Designing a minibinder against ribosomal protein uL6

An exposed leucine lies at the heart of this site on uL6, a protein of the bacterial large ribosomal subunit. It shares a helix with other nonpolar residues, and arginines and a lysine stand around the edges. The binder has 65 residues in two helices. Every complex described here is a model, and every binding outcome is a prediction drawn from such models, not a measurement.

Target sequence: MSRIGRQPVIIPKGVEVQIQGQTVTVKGPKGTLVQTFRPEVTLKREDGVLRVERQGDDRLSRALHGLTRSLLNNMVIGVTQAFRKELDITGVGFRAQKAGDKVSIAVGFTHPVVLAPLPGVQVDVEGGTHLVVTGADKQAVGQTAARIRAVRPPDPYKGKGIAYAGERVRRKAGKAVVKKA

Starting binder sequence: SSAAEVARLKQQALEKAKRKVDRIMDLLEENEGDPERREELMDRLQPAFEEYTRDLEAVDEAARQ

Co-folded model of the target and the binder:
């Protein structure tokens, strides 16, 4: 915690940072993010870095310091290269397709589920079974990806459903016979 | 009184929220060498700290009554 909080956040070329009071605006090639931070930390921009200073050494001051540094770093990463989550659909006939700025997900229910990404988040579909969620706001990307997965989480028996790319899907054997007949 | 009971319940919620933050901080200290685990813990820390902050404000507001 304290090691991460002590390190300054590097401001890359092409990224502009403005601090007004406790509100930070970060602008880069992938977008603009604005966030207001708790007054118990001090925010400074110096010589191409963002620095967070805490007022105390107690546990909660250290937690806020590290959290604030992490959130600032995510803002810089987000506007520079964007955050990305990938999902895969498994199952015969299961597919998704782009529907304007929304995504239509067909995973064996009576009707497809149409889902809008959170603001600033884009969902792309490749080959009908691979979804790519991108955006500058890490939390919004993660939440949009989680909503997609929640439409049909992976089945533990057949592995059918929607999983994050590389997610280890827990598999169970078929239902055990409790008693021989 | 009802106001005194409400204040006590808000204090209990605050203490519970503080323990959540403390536990995540313990885990962060235990995992200094694991960047992926630390990122997961930071993702958990944010909502825990927000809950703590909301509960602290509720206690402070009750004390002004």
């Amino acid at each position: 915690m304290s090691r991460i909080g002590r390190q300054p956040v590097i401001i890359p070329k092409g990224v502009e940072v403005q601090i007004q009071g406790q509100t930070v605006t970060v602008k880069g090639p992938k977008g603009t993010l604005v966030q207001t931070f708790r007054p118990e930390v001090t925010l400074k921009r110096e010589d191409g870095v963002l620095r967070v200073e805490r007022q105390g050494d107690d546990r909660l001051s250290r937690a806020l310091h590290g959290l604030t540094r992490s959130l600032l770093n995510n803002m810089v990463i987000g506007v520079t290269q964007a955050f990305r989550k990938e999902l895969d659909i498994t199952g015969v006939g299961f597919r998704a397709q782009k529907a304007g700025d929304k995504v239509s997900i067909a995973v064996g229910f009576t009707h497809p589920v149409v889902l809008a990404p959170l603001p600033g988040v884009q969902v792309d579909v490749e080959g009908g079974t691979h979804l790519v969620v991108t955006g500058a706001d890490k939390q919004a990307v993660g939440q949009t990806a989680a909503r997609i997965r929640a439409v049909r989480p992976p089945d533990p028996y057949k592995g059918k459903g929607i999983a994050y790319a590389g997610e280890r899907v827990r598999r169970k054997a078929g239902k055990a016979v409790v008693k021989k007949a | 009184s009802s106001a005194a009971e409400v204040a006590r319940l808000k204090q209990q919620a605050l203490e519970k929220a503080k323990r959540k933050v403390d536990r995540i901080m313990d885990l962060l200290e235990e995992n200094e060498g694991d960047p992926e685990r630390r990122e997961e813990l930071m993702d958990r820390l944010q909502p825990a700290f927000e809950e703590y902050t909301r509960d602290l404000e509720a206690v402070d507001e009750a004390a002004r009554q």

That leucine is the target's Leu67. At the start, the binder's second helix meets it with Met42, Gln46 and Phe49, while the first helix lies along the target's Arg59, Leu60 and Ala63. Each variant is built on and compared with the template, the best design so far. Substitutions always refer to the binder.

What does D26E/E39Y do, with one substitution in each helix? It is predicted to diminish binding. Glu26 keeps the salt bridge that Asp26 makes with the target's Arg59. Tyr39 trades a salt bridge to the target's Lys138 for a hydrogen bond and side-chain contact. Both positions stay engaged, so the contacts do not clearly explain the decline. The template is unchanged.

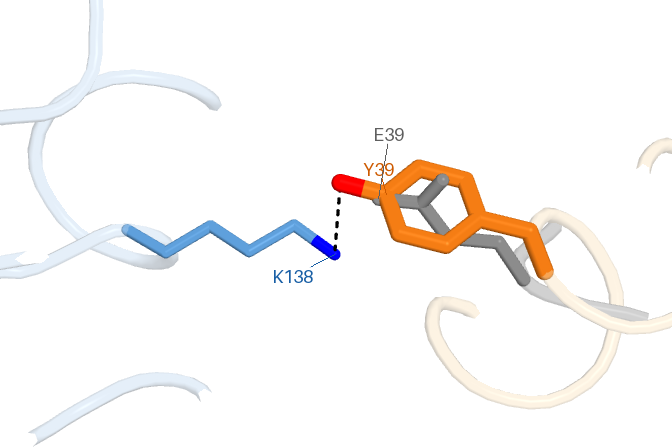
E39Y beside the target's Lys138, with the old side chain gray, the new one orange and target residues blue. Here and below, any dashes link polar atoms that lie close in one sampled model; a bond that most other predictions lack is treated as absent in the text.

How does L28F/R44E fare? The modeled interface improves, and this variant becomes the template. In the first helix, Leu28 has no lasting contact, whereas the larger Phe28 reaches the target's Met1 and Ile4. Position 44, in the second helix, stays off the interface, although its charge reversal may suit a positively charged site. Nearby, the binder's Leu45 gains contact with the target's Leu67. Neither substitution can be credited alone.

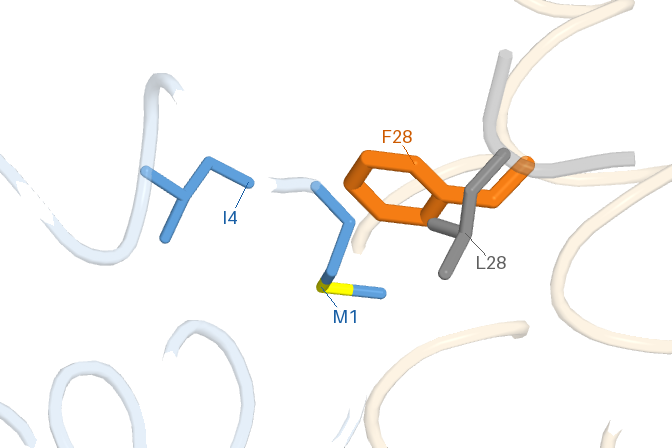
L28F with the target's Met1 and Ile4.

What follows from F28M/Y52W? The variant ranks far lower and is set aside. Met28 loses the ring's contacts with the target's Met1 and Ile4, and the binder's Met25 and Met42 also leave Met1. In the second helix, Trp52 touches the target's Leu60 just as Tyr52 does. The cost could lie in the lost contacts or in accommodating the bulkier tryptophan.

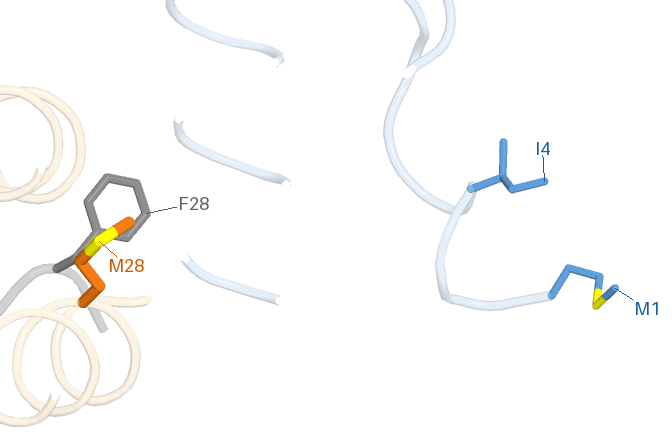
F28M with the target's Met1 and Ile4.

What about A17V/Q46R/A48V/V59I? Together these are predicted to boost binding, and all enter the template. Val17, in the first helix, reaches the target's Leu60, which alanine does not. Arg46 retains glutamine's contacts with the target's Leu67 and Leu71 and its hydrogen bond to Gln139, and now lies against Gln139 too. A long aliphatic stem with a polar tip plausibly suits this mixed surface. The binder's Val48 and Ile59, in the second helix, make no lasting contact, and the individual contributions are unknown.

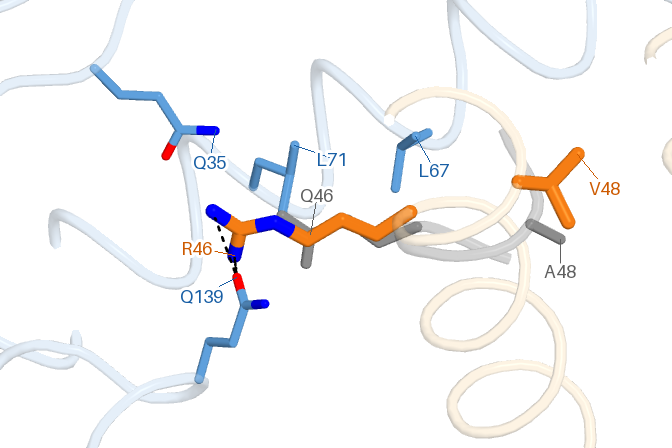
Q46R and A48V with the target's Gln35, Leu67, Leu71 and Gln139.

How does the complex respond to D22Y/E39M/D43H/L45E? Predicted binding falls sharply, and the binder can no longer be placed reliably. In the template, Asp22 in the first helix pairs with the target's Arg59, while Glu39 and Asp43 in the second pair with Lys138. The variant removes those acids and puts a charge where Leu45 covers the target's Ala63 and Leu67. Either change could be costly, and none of it is kept.

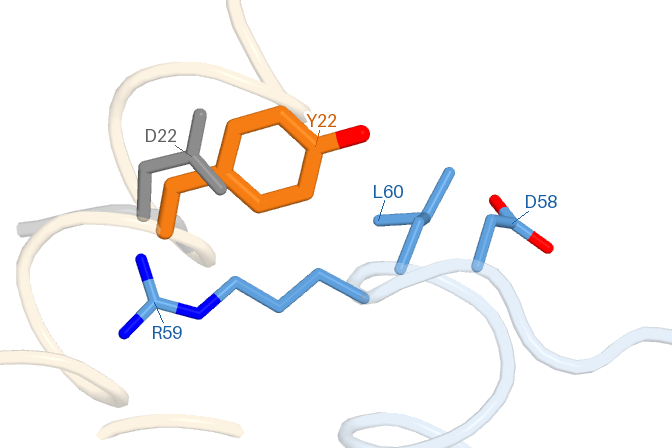
D22Y, laid onto the template's pose, with the target's Asp58, Arg59 and Leu60.

Where does M25R/D43E rank? It falls below the template, which stays. Met25, in the first helix, touches the target's Met1, Arg59 and Ala63. Arg25 loses Ala63 and brings a positive charge close to Arg59, whose salt bridge with the binder's Glu29 disappears. Since Glu43 preserves the salt bridge to the target's Lys138, repulsion at position 25 is the likelier cause.

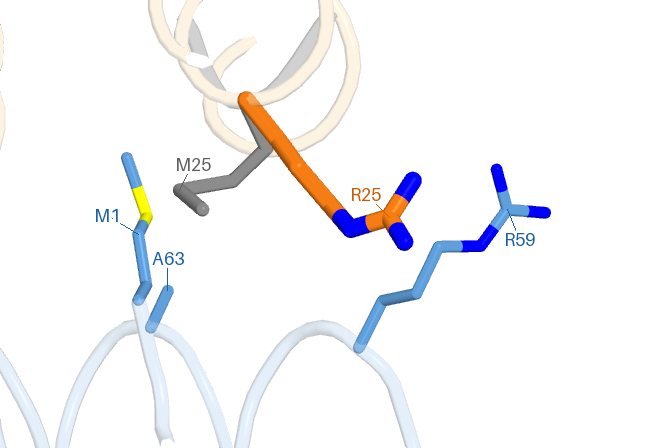
M25R with the target's Met1, Arg59 and Ala63.

What happens with V17K/L45W? The modeled interface deteriorates greatly, leaving no dependable binding position, and the variant is dropped. Lysine brings a charge to where Val17 meets the target's Leu60. Tryptophan puts a large ring where Leu45 fits against the target's Ala63 and Leu67. Charge mismatch and crowding are both plausible, but no new contacts can be trusted to distinguish them.

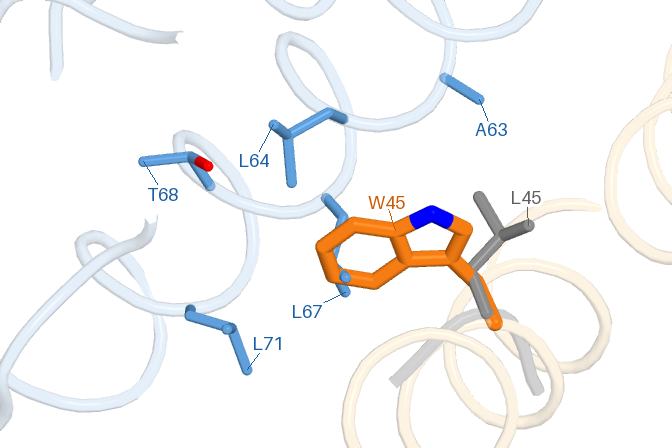
L45W, laid onto the template's pose, with the target's Ala63, Leu64, Leu67, Thr68 and Leu71.

What is the effect of P47A? It ranks higher and joins the template. Neither residue makes lasting contact with the target. Proline, however, lacks a backbone amide hydrogen and disturbs helices, so alanine may steady the second helix right beside Leu45 and Arg46. The binder's Met42 shifts from the target's Gly66 to Ser70, and the gain comes despite Asp43 losing its salt bridge to the target's Lys138.

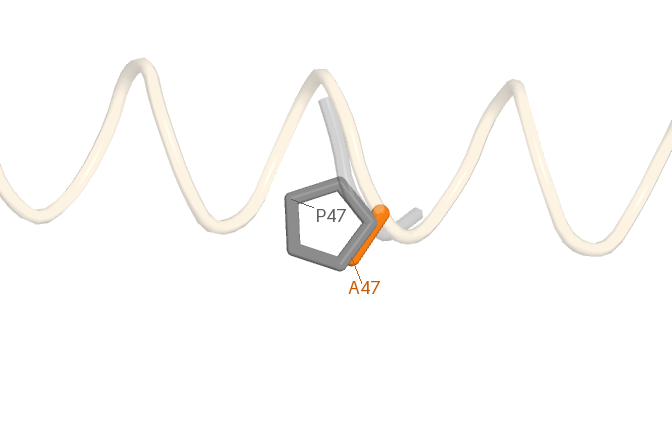
P47A, with no target residue close enough to be drawn.

What does F28A do? Predicted binding is about the same, so the template keeps Phe28. Alanine still touches the target's Met1 but cannot reach Ile4. The ring therefore seems dispensable in this template, a caution against crediting it with the earlier gain from L28F/R44E.

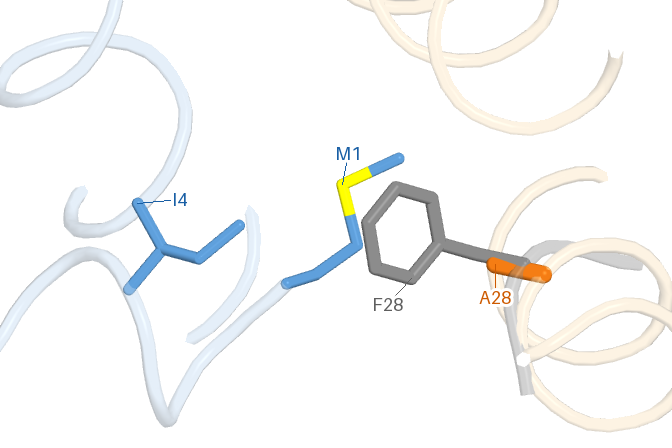
F28A with the target's Met1 and Ile4.

How does M42L/D43H, in the second helix, compare? It ranks level with the template and is not adopted. The shorter, branched Leu42 keeps the target's Met1 but gives up Leu67 and Ser70. His43 rests against the target's Gln139, which Asp43 only grazes. Either both positions are tolerant or a loss and a gain cancel.

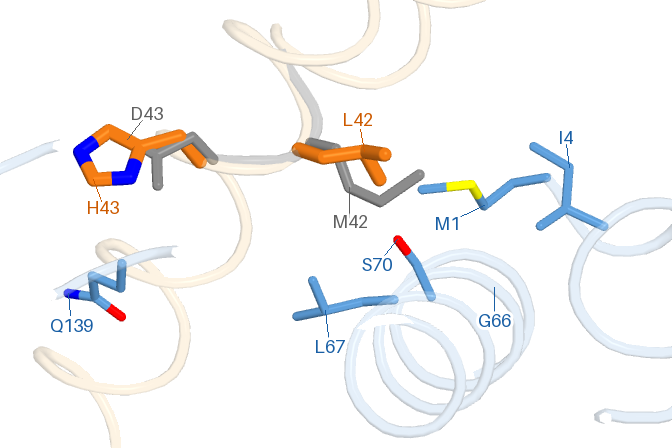
M42L and D43H with target residues including Met1, Leu67, Ser70 and Gln139.

What comes of R19K/F28M/R37M/R64Q? The prediction hardly moves, and the template stands. Positions 19, 37 and 64 have no lasting target contact before or after. Met28 again loses the target's Met1 and Ile4, and Met25 and Met42 again leave Met1. That these losses are tolerated here casts suspicion on Trp52 in F28M/Y52W, although the templates differ.

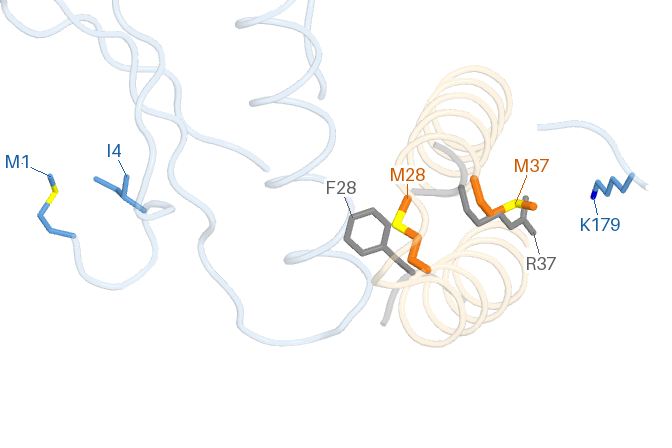
F28M and R37M with the target's Met1, Ile4 and Lys179.

And D22N/F28P/L45I/R46H? This combination is predicted to diminish binding and is not retained. Neutral Asn22 forfeits the salt bridge and backbone hydrogen bond with the target's Arg59. Pro28 leaves the target's Met1 and Ile4 and may distort the first helix. Ile45 preserves leucine's contacts, while the shorter His46 holds the target's Leu67 and Leu71 but loses Gln139. Several of these changes could share the blame.

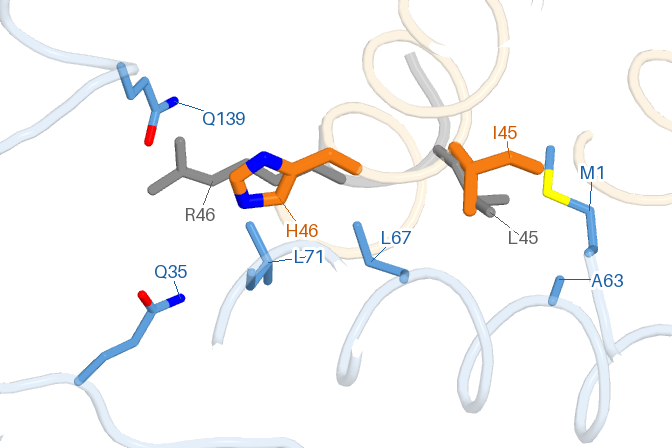
R46H and L45I with target residues including Ala63, Leu67, Leu71 and Gln139.

What does K18R/F49G bring? The variant ranks much lower, with no trustworthy pose, and is discarded. In the template, Lys18 in the first helix lies against the target's Leu60, and arginine is a conservative replacement. Phe49 spans the target's Leu60, Ala63, Leu64 and Leu67. Glycine removes that whole nonpolar surface and favors a looser helix, making it the more probable cause.

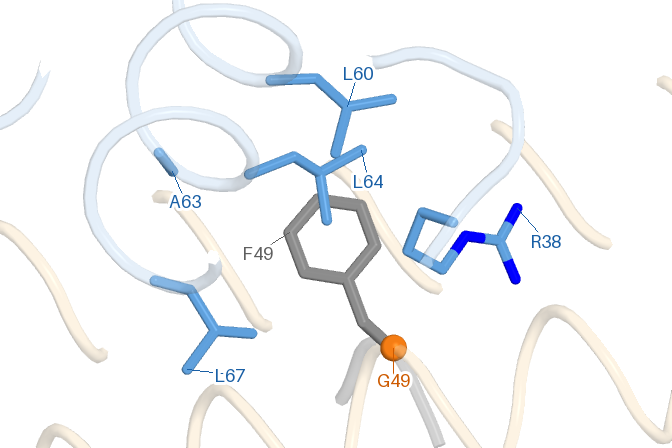
F49G with the target's Arg38, Leu60, Ala63, Leu64 and Leu67.

How does D26F fare? The modeled interface is neither better nor worse, so Asp26 stays. Phenylalanine gives up the salt bridge to the target's Arg59 and finds no lasting contact, and the binder's Glu29 loses its bridge as well. Asp22 keeps its own, which may be enough for this arginine.

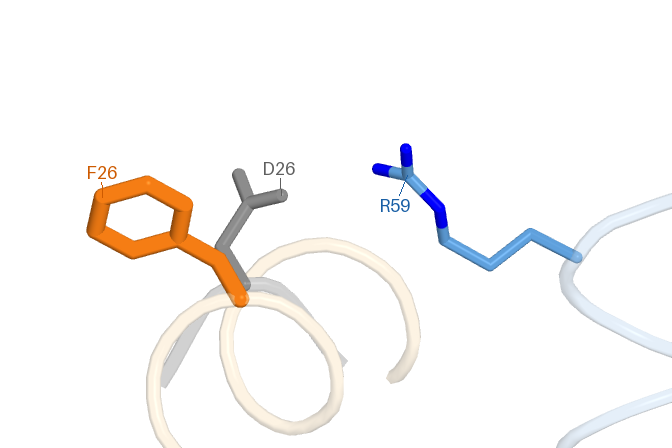
D26F with the target's Arg59.

What about L45R/F49I, a helical turn apart? Predicted binding drops steeply, and the template is retained. Arg45 touches the target's Ala63 but loses Leu67, while Ile49 keeps Ala63, Leu64 and Leu67 but no longer reaches Leu60. The binder's Met25 also leaves Ala63. A charge beside the nonpolar patch and poorer coverage of it probably weaken the core, though their effects are not separated.

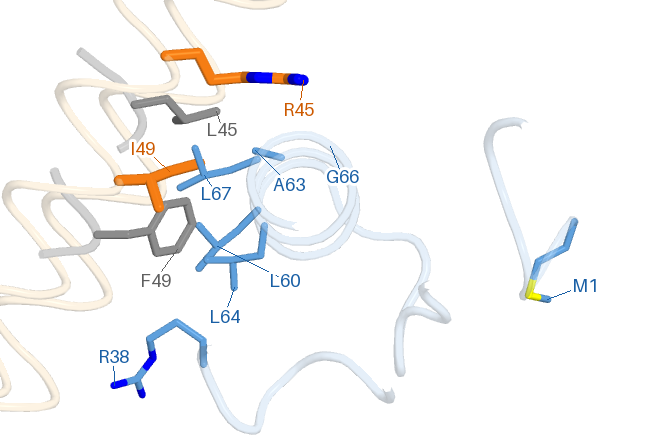
F49I and L45R with target residues including Leu60, Ala63, Leu64 and Leu67.

What does E39Y do by itself? It ranks about equal and is not carried forward. As before, tyrosine replaces the salt bridge to the target's Lys138 with a hydrogen bond and side-chain contact, apparently an even exchange. The earlier decline with D26E/E39Y may thus reflect Glu26, the pairing or the older template.

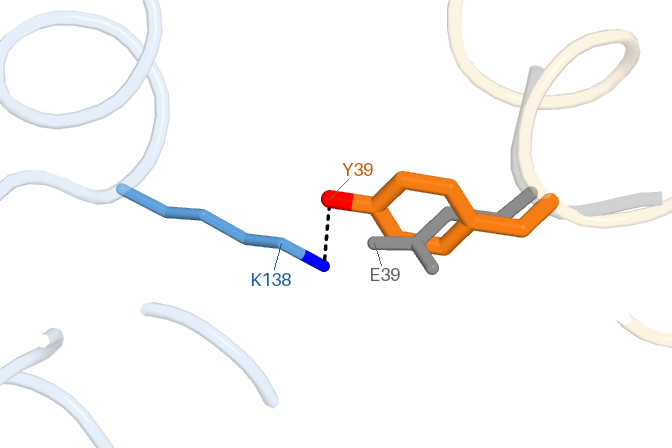
E39Y with the target's Lys138.

How does R46E/T53D, both in the second helix, affect the model? The interface deteriorates markedly, and the template holds. Glu46 keeps the target's Leu67 but loses Leu71 and Gln139. Asp53 turns threonine's hydrogen bond with the target's Arg38 into a salt bridge, yet the binder's Val17 leaves Leu60 and Phe49 leaves Ala63. A short acid probably fits position 46 poorly, although Asp53 may also pull the binder out of place.

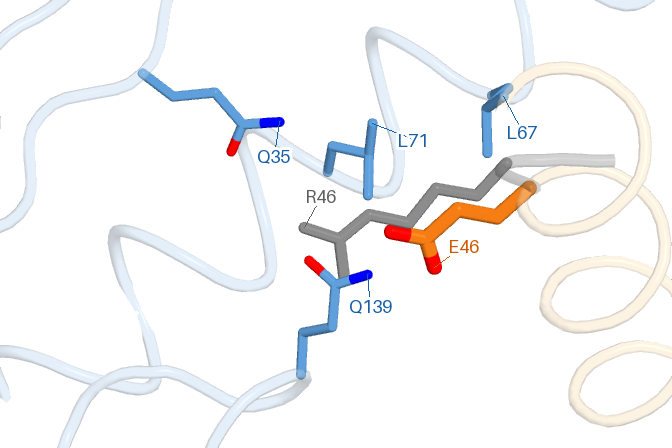
R46E with the target's Gln35, Leu67, Leu71 and Gln139.

What is the result of D26Y? Predicted binding is essentially unchanged, and the template remains. Like phenylalanine, tyrosine drops the salt bridge to the target's Arg59 without a lasting replacement, and the binder's Asp22 loses its backbone hydrogen bond there. Position 26 does not appear to need an acid in this template.

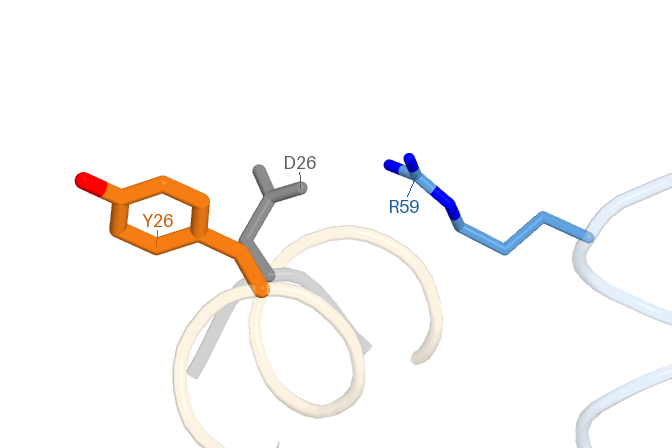
D26Y with the target's Arg59.

The best design is the template carrying A17V/L28F/R44E/Q46R/P47A/A48V/V59I. It ranks far higher than the starting binder, and its interface is modeled with confidence.

Final binder sequence: SSAAEVARLKQQALEKVKRKVDRIMDLFEENEGDPERREELMDELRAVFEEYTRDLEAIDEAARQ

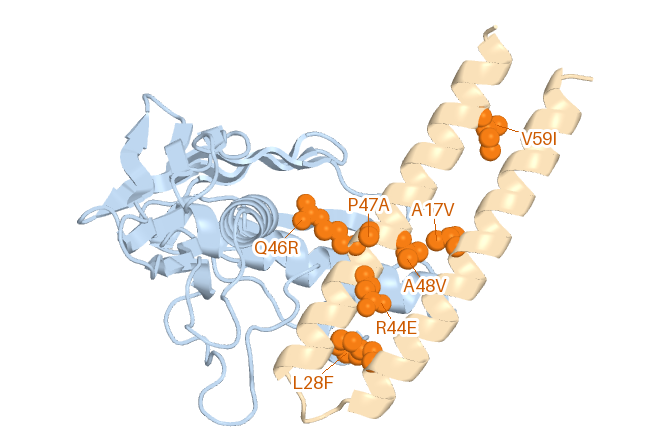
The final complex, with the target pale blue, the binder pale orange and side chains that differ from the start as orange spheres.

The predictions favor close nonpolar coverage of the target's Leu60, Ala63, Leu64 and Leu67. On the binder, that means a broad aromatic side chain at 49, a medium aliphatic one at 45, methionine at 25, and small hydrophobic residues at 17 and 21. Position 46 appears to suit arginine, which can cross the target's Leu67 and Leu71 and hydrogen bond to Gln139. These preferences are largely inferred from combined substitutions, whereas the benefit of replacing Pro47 with alanine is seen on its own.

At the rim, the models favor keeping an acid at binder position 22 for the target's Arg59, while positions 26, 28 and 39 accept quite different side chains. They argue against charge at 17, 25 or 45, tryptophan at 45 or 52, a smaller residue at 49, an acid at 46 and proline within the contacting helices.